A binder for this site on 7,8-dihydroneopterin aldolase, from Gammaproteobacteria, faces a mixed surface. Aromatic and aliphatic side chains, which favor burial, lie among charged groups, polar groups and loop backbone, which need partners if they lose their water. The starting design is an 89-residue minibinder. All structures and binding effects here are a model's informed guesses, not measurements.

Target sequence: MTQDIVFIEALKVDTVIGVYEWEKTIQQTLQFDVEMRTDTRQAAQIDDLSKTVDYAEVADDIVSLAKENQVELIETVAEMVAKKVLADYPVESIKIKLRKLGAVASTKSVGVIIERNKHSYE

Starting binder: GLELTEEEKAALREAGEVALEYLRRAGGNPAREDFNLYVNSYTYEIYGYLDHMPEDPEERREAVAEAREFLKTVREFVREVRAALAALQ

Modelled complex:
Amino acid sequence: MTQDIVFIEALKVDTVIGVYEWEKTIQQTLQFDVEMRTDTRQAAQIDDLSKTVDYAEVADDIVSLAKENQVELIETVAEMVAKKVLADYPVESIKIKLRKLGAVASTKSVGVIIERNKHSYE
Amino acid sequence: GLELTEEEKAALREAGEVALEYLRRAGGNPAREDFNLYVNSYTYEIYGYLDHMPEDPEERREAVAEAREFLKTVREFVREVRAALAALQ
Repeated sequence: MTQDIVFIEALKVDTVIGVYEWEKTIQQTLQFDVEMRTDTRQAAQIDDLSKTVDYAEVADDIVSLAKENQVELIETVAEMVAKKVLADYPVESIKIKLRKLGAVASTKSVGVIIERNKHSYE
Repeated sequence: GLELTEEEKAALREAGEVALEYLRRAGGNPAREDFNLYVNSYTYEIYGYLDHMPEDPEERREAVAEAREFLKTVREFVREVRAALAALQ
């Protein structure tokens, strides 16, 4: 089990999200913090991007999933992201903190934290 | 009571319409992030009071009282959002 993490911090995506009809008439900001457990030693030894997780590609996938799959629950969005990353990248486990900004007065955000590994979807 | 008056509901509806118009035009703009989040969260409270009052009479009475306290801020909220809308054009 590797201890190394490749991470994405505070990735913001504007999309339609929510169960209420008024929510479907506006875009709201979702914020992702992602930790991807992967062994970075081989990439570092030979300075080779192909031996690690390309966080720029992961970020693009997150944006696409959030915008193209207009679902009602942030839990569903988080699950789709975890499934996609574990399927397409050399990631042992992924932790996602997904925030819905502006959803509750007097808070900075509300959201979910999930953790998944490649056995979560078998 | 157990109900907001029609005048109170109308004030909330006006605020909601103004807020949604602002959010449609300016939502997601990072230059106004703090204000946009404020308007967004205020909108949840507006429609919470309009559409999602509790069924239990005791909880509903408390919610109506909270809504009336919230209503004290609606006039200023509408002014702020209208000013922000005008600044977009």

Every swap is in the binder, and the residues it touches belong to the target. Each variant is built on and compared with the current lead, initially the starting design.

## Variant 1: Positions 24 and 44

Are Arg24 to Tyr and Tyr44 to Phe worth making? Arg24, in helix 1, grazes the target's Thr25 and Ile26. Tyr44, in helix 2, packs against Tyr20, Trp22, Glu23, Gln28 and Ala103, and hydrogen bonds to Glu23, Gln28 and Lys100.

Prediction: Probably not; binding is expected to fall sharply. The model cannot place this variant reliably. Phe lacks the hydroxyl that suits those polar partners, though either swap could be responsible.

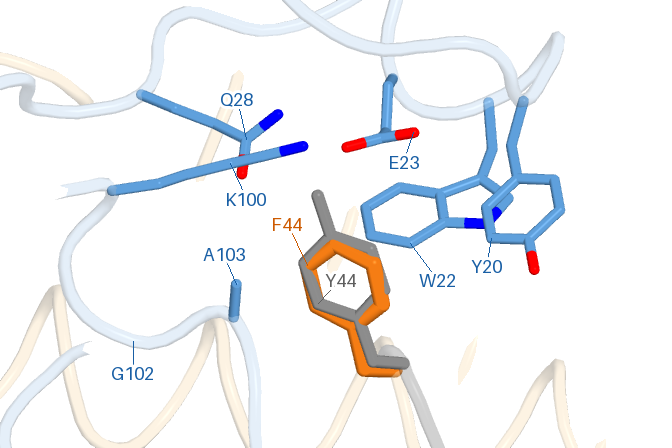
Tyr44 to Phe near the target's Trp22, Glu23, Gln28 and Lys100, with the old side chain gray, the new one orange and target residues blue. These views use one predicted model apiece and draw its polar contacts as dashes; the description keeps to bonds found in a majority of the models.

## Variant 2: Positions 23 and 44

True or false: Leu23 to Phe with Tyr44 to Trp strengthens predicted binding. Leu23, in helix 1, rests on the target's Ile26, and Tyr44 makes its mixed packing and polar contacts.

Prediction: False; modelled binding gets much weaker. No dependable pose emerges. Both replacements are bulkier and may crowd the interface, but their effects cannot be separated.

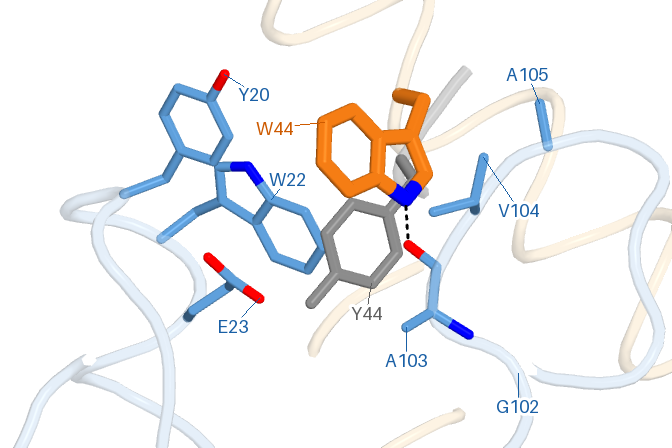
Tyr44 to Trp near the target's Tyr20, Trp22, Glu23 and Ala103.

## Variant 3: Positions 23 and 44 again

Would Leu23 to Arg with Tyr44 to Phe make the binder better? Leu23 covers the target's Ile26, while Tyr44 hydrogen bonds to Glu23, Gln28 and Lys100.

Prediction: Probably not; it looks worse. The pose is again uncertain. A charge beside nonpolar Ile26, the missing hydroxyl, or both could be to blame.

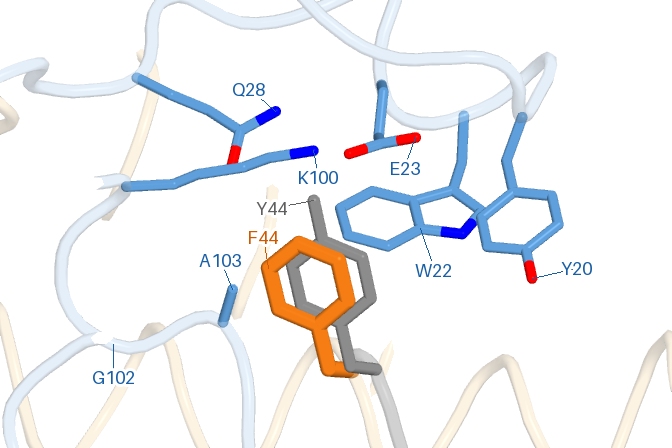
Tyr44 to Phe near the target's Glu23, Gln28 and Lys100.

## Variant 4: Position 44

Is Tyr44 to Pro worth trying? The tyrosine reaches from helix 2 to the target's Tyr20, Trp22 and their polar neighbors.

Prediction: Probably not; a large loss of binding is computed. No convincing complex forms in the model. Proline removes both ring and hydroxyl, and probably disturbs the helix too.

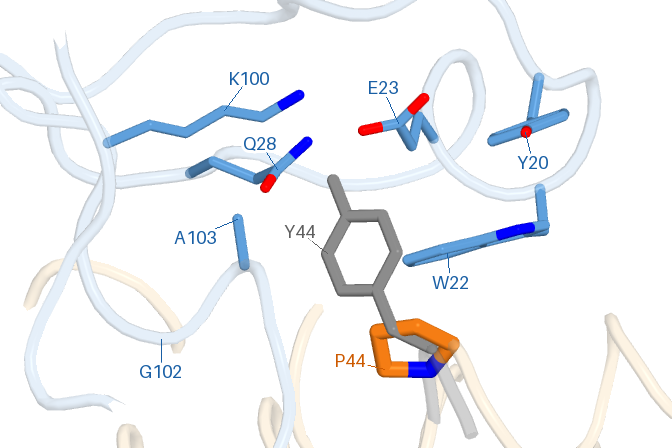
Tyr44 to Pro near the target's Tyr20, Trp22, Glu23 and Gln28.

## Variant 5: Positions 27 and 40

True or false: Gly27 to Ala with Asn40 to Leu strengthens predicted binding. Gly27, in a loop, has no stable target contact. Asn40, in helix 2, hydrogen bonds to the target's Gln28 and the backbone of Gly102, and packs against Gly102.

Prediction: True; modelled binding improves, and this becomes the current lead. Leu40 packs against Trp22, Gln28 and Gly102, while Ala27 only brushes Gln27. The binder's Arg24 gains a hydrogen bond to Thr25, and its Leu37 loses contact with Gly102. Nonpolar packing on Trp22 may outweigh the lost hydrogen bonds, though neither swap is tested alone.

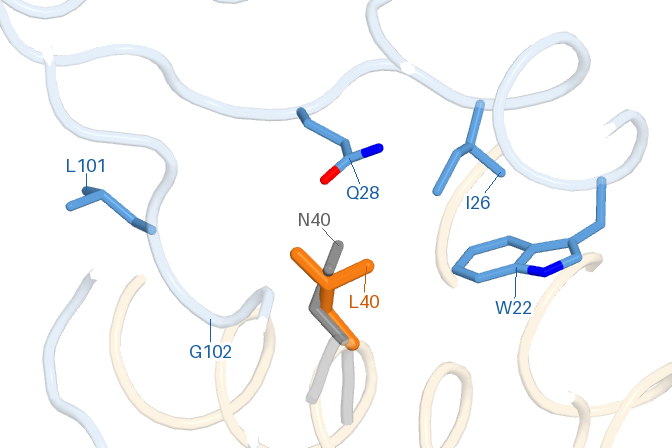
Asn40 to Leu near the target's Trp22, Gln28 and Gly102.

## Variant 6: Position 47

Would Tyr47 to Phe make the binder better? Tyr47, in helix 2, lies against the target's Trp22.

Prediction: Probably not; it looks unchanged, so the lead keeps Tyr. Phe47 also packs on Trp22, suggesting that the hydroxyl adds little here.

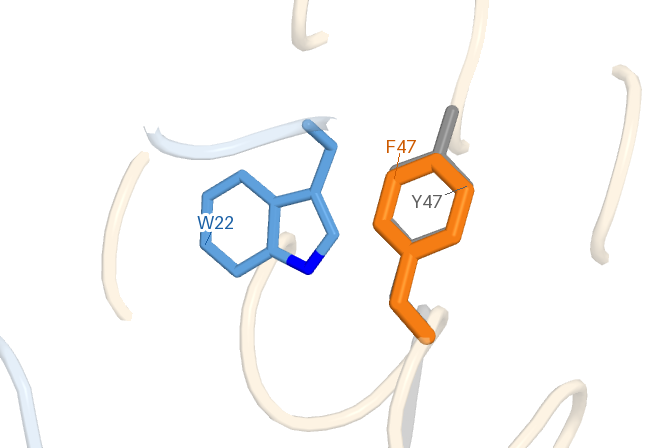
Tyr47 to Phe beside the target's Trp22.

## Variant 7: Positions 28 and 43

Are Gly28 to Trp and Thr43 to Ala worthwhile? The binder's loop residue Gly28 skims the target's Asp14, and Thr43, in helix 2, packs against Trp22.

Prediction: Probably not; binding is expected to fall. Trp28 packs on Asp14, and Ala43 still reaches Trp22. The loop may need glycine's flexibility, or alanine may cover Trp22 less well.

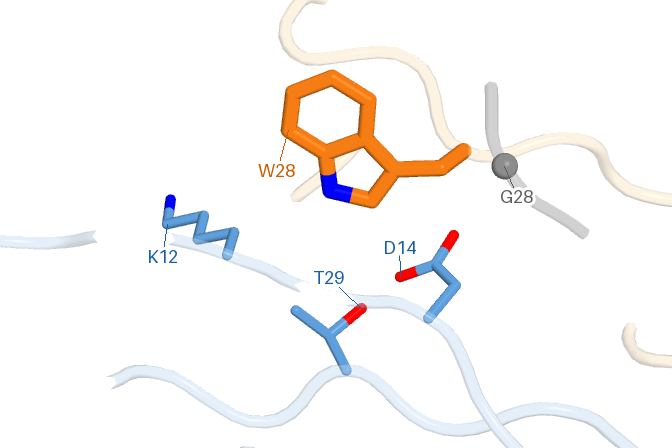
Gly28 to Trp near the target's Lys12, Asp14 and Thr29.

## Variant 8: Position 44

True or false: Tyr44 to Met strengthens predicted binding. Tyr44 both packs around the target's Trp22 and hydrogen bonds to Glu23, Gln28 and Lys100.

Prediction: False; computed binding is far weaker. Met44 keeps contact with Trp22, Glu23 and Ala103, but loses the packing on Tyr20 and Gln28 and all the hydrogen bonds. Nonpolar bulk alone apparently cannot replace tyrosine.

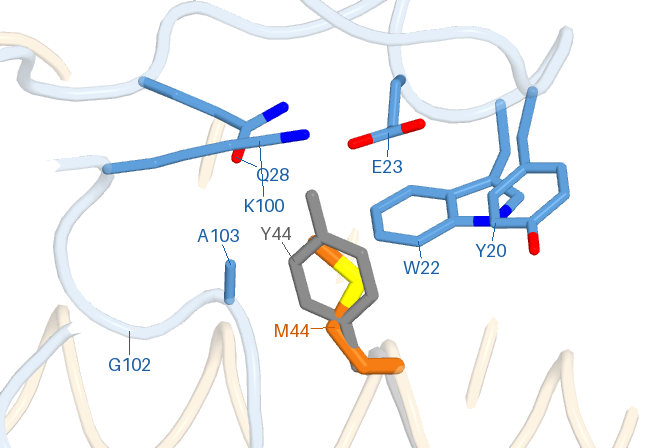
Tyr44 to Met near the target's Tyr20, Trp22, Glu23, Gln28 and Lys100.

## Variant 9: Positions 37 and 40

Would Leu37 to Met with Leu40 to Val make the binder better? In helix 2, Leu37 touches the target's Leu101, and Leu40 touches Trp22, Gln28 and Gly102.

Prediction: Probably not; it looks worse. Met37 packs on Leu101 and Gly102, but Val40 reaches only Gly102. The binder's Ser41 gains a hydrogen bond to the Gly102 backbone, while Arg24 loses its bond to Thr25. Valine's shorter reach is a plausible cause, although Met37 may contribute.

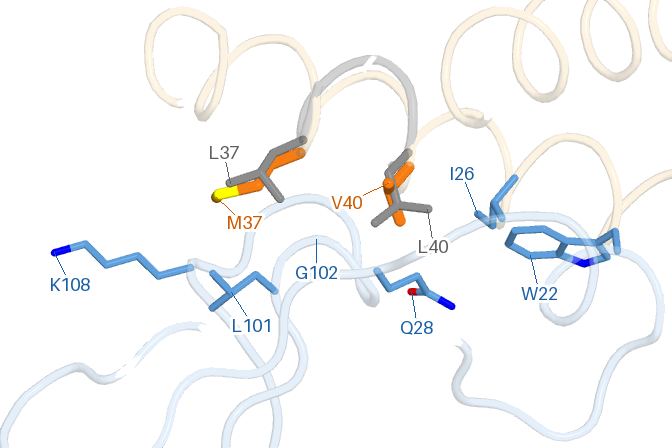
Leu37 to Met and Leu40 to Val near the target's Trp22, Gln28, Leu101 and Gly102.

## Variant 10: Position 30

Is Pro30 to Lys worth making? This loop proline has no lasting contact with the target.

Prediction: Probably, yes; a gain in binding is expected, and this becomes the current lead. Lys30 forms a salt bridge with the target's Asp14. Its long, positive side chain likely adds an attraction without sacrificing an existing contact.

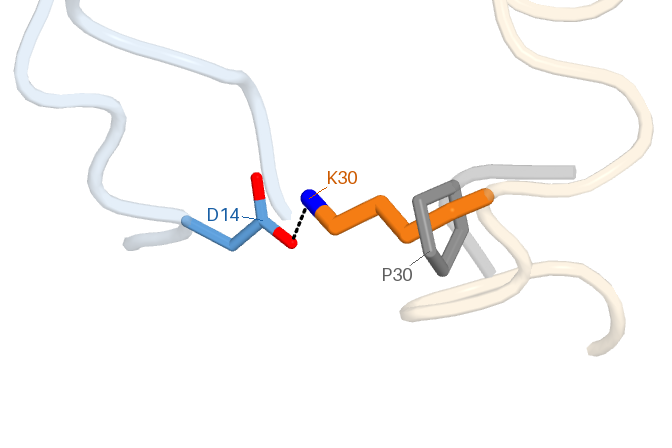
Pro30 to Lys beside the target's Asp14.

## Variant 11: Position 37

True or false: Leu37 to Val strengthens predicted binding. Leu37 packs against Leu101 in a target loop.

Prediction: False; modelled binding gets weaker. Val37 only grazes Leu101 and Gly102. It is probably too short to bury this nonpolar patch, and it also suits helices less well.

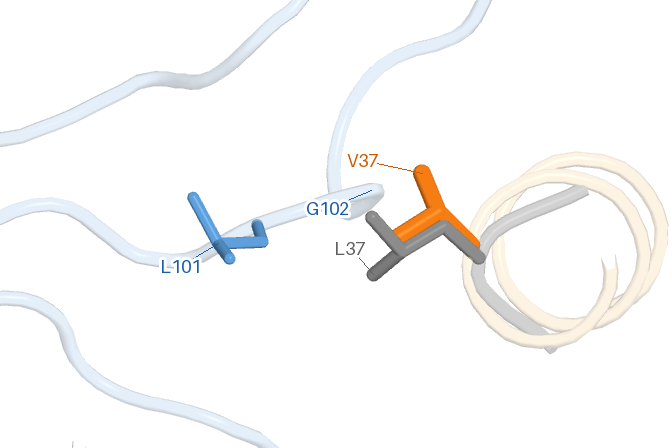
Leu37 to Val near the target's Leu101 and Gly102.

## Variant 12: Position 33

Would Glu33 to Pro make the binder better? Glu33, in helix 2, forms a salt bridge with the target's Lys12.

Prediction: Probably not; it looks about the same, and the lead keeps Glu. Pro33 makes no consistent target contact, so this salt bridge seems dispensable, perhaps because water competes for both charges.

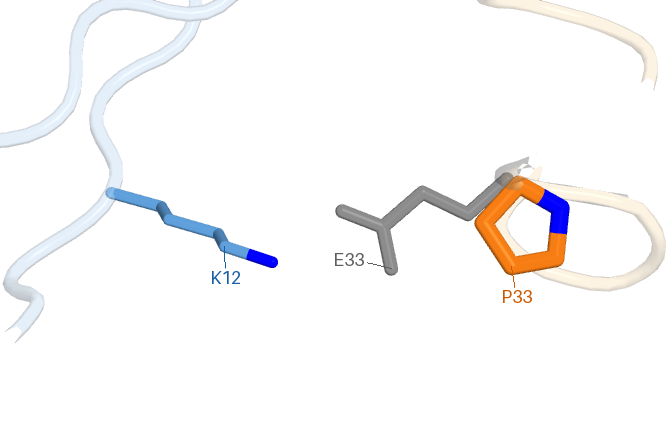
Glu33 to Pro beside the target's Lys12.

## Variant 13: Position 20

Is Leu20 to His worth trying? Leu20, in helix 1, sits against the target's Trp22.

Prediction: Probably not; binding is expected to drop steeply. The model finds no trustworthy pose. A polar imidazole is likely a poor substitute for leucine against the indole ring.

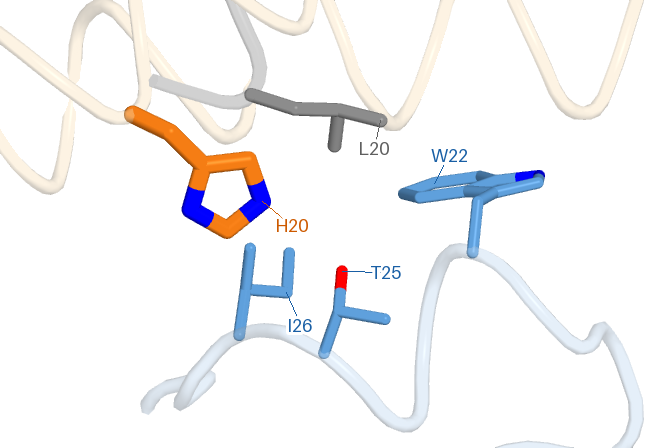
Leu20 to His, with the variant laid onto the earlier design's pose, near the target's Trp22, Thr25 and Ile26.

## Variant 14: Position 28

True or false: Gly28 to Lys strengthens predicted binding. This loop glycine lightly touches the target's Asp14.

Prediction: False; computed binding weakens. Lys28 finds no steady partner, and the binder's Glu45 loses its packing on Ala105. As with Trp28, the loop may prefer a shape that glycine allows, though the contacts do not establish this.

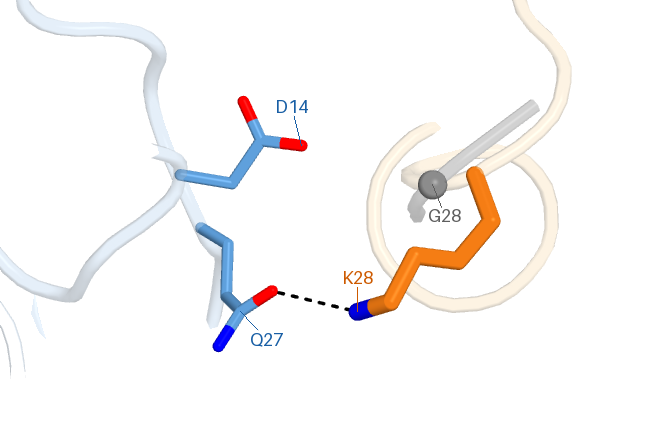
Gly28 to Lys near the target's Asp14 and Gln27.

## Variant 15: Positions 20 and 23

Would Leu20 to Arg with Leu23 to Met make the binder better? These helix 1 leucines cover the target's Trp22 and Ile26, respectively.

Prediction: Probably not; it looks much worse. Arg20 packs on Trp22 and Ile26 and hydrogen bonds to Thr25, while the binder's Arg24 loses its own bond to Thr25. Met23 stays on Ile26. The contacts alone do not explain the drop. Burying a polar group at position 20 may be costly, consistent with His20, but Met23 could share the blame.

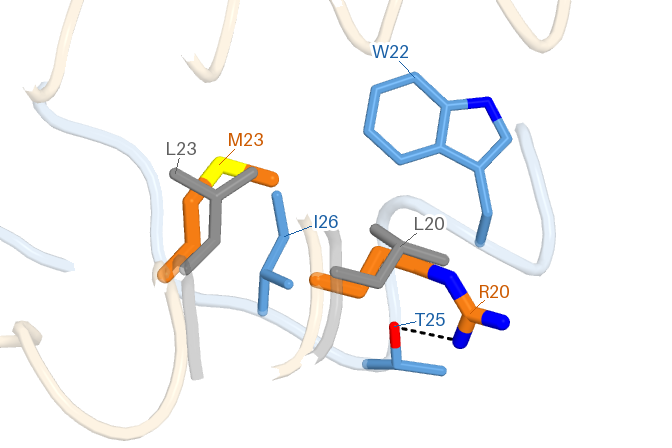
Leu20 to Arg and Leu23 to Met near the target's Trp22, Thr25 and Ile26.

## Variant 16: Positions 37 and 41

Are Leu37 to Ala and Ser41 to Gly worthwhile? In helix 2, Leu37 rests on the target's Leu101, and Ser41 makes a backbone-to-backbone hydrogen bond with Gly102.

Prediction: Probably not; a large fall in binding is expected. Both new residues merely brush Gly102, and the packing and hydrogen bond are gone. Alanine likely falls short of Leu101, while glycine may loosen the helix.

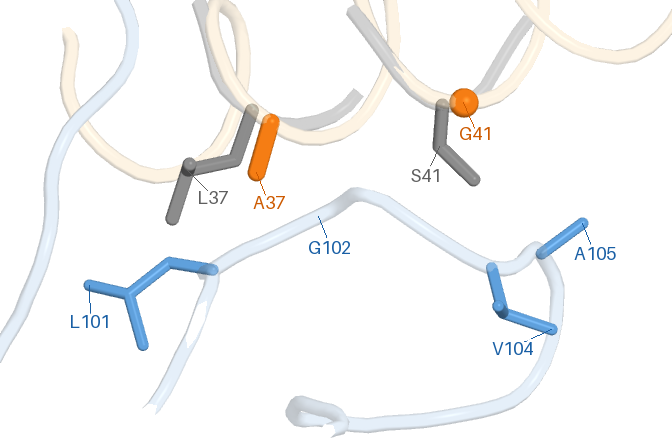
Leu37 to Ala and Ser41 to Gly near the target's Leu101, Gly102 and Ala105.

## Variant 17: Positions 40 and 47

True or false: Leu40 to Phe with Tyr47 to Val strengthens predicted binding. Both helix 2 residues pack against the target's Trp22, and Leu40 also meets Gln28 and Gly102.

Prediction: False; modelled binding is much weaker. No reliable pose is found. Phe40 may be too large, Val47 may leave Trp22 uncovered, or both.

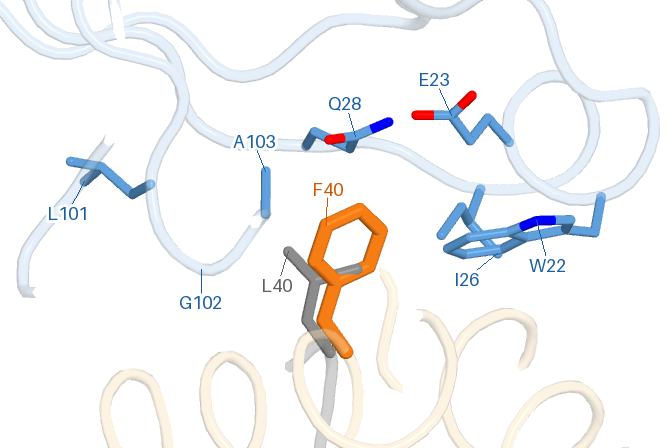
Leu40 to Phe near the target's Trp22, Gln28 and Gly102.

## What this target wants

The best design carries Gly27 to Ala, Asn40 to Leu and Pro30 to Lys. It is predicted to be far better than the start, with a confidently modelled interface.

Final binder: GLELTEEEKAALREAGEVALEYLRRAAGNKAREDFNLYVLSYTYEIYGYLDHMPEDPEERREAVAEAREFLKTVREFVREVRAALAALQ

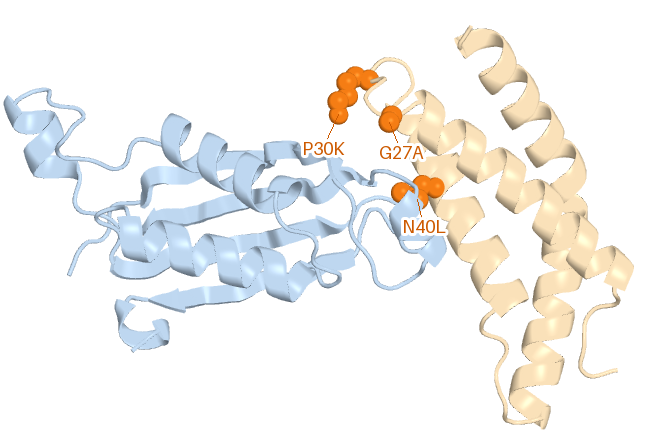
The final complex, with the target pale blue, the binder pale orange and side chains that differ from the start as orange spheres.

The predictions favor nonpolar cover for the target's Trp22, with leucine at binder positions 20 and 40 and an aromatic ring, Tyr or Phe, at 47. They favor tyrosine at 44, where it combines packing with hydrogen bonds to Glu23, Gln28 and Lys100. Leucine at 37 suits the target's Leu101. The design also keeps Leu23 on Ile26 and Ser41 bonded to the Gly102 backbone, though neither is tested alone. Among the charged contacts, a lysine at 30 facing Asp14 is expected to help, while the bridge from Glu33 to Lys12 appears optional.

The same predictions argue against replacing Tyr44 or Gly28, putting polar side chains at 20, or shortening the side chain at 37. Less firmly, because those swaps come in pairs, they discourage going smaller or larger than leucine at 40.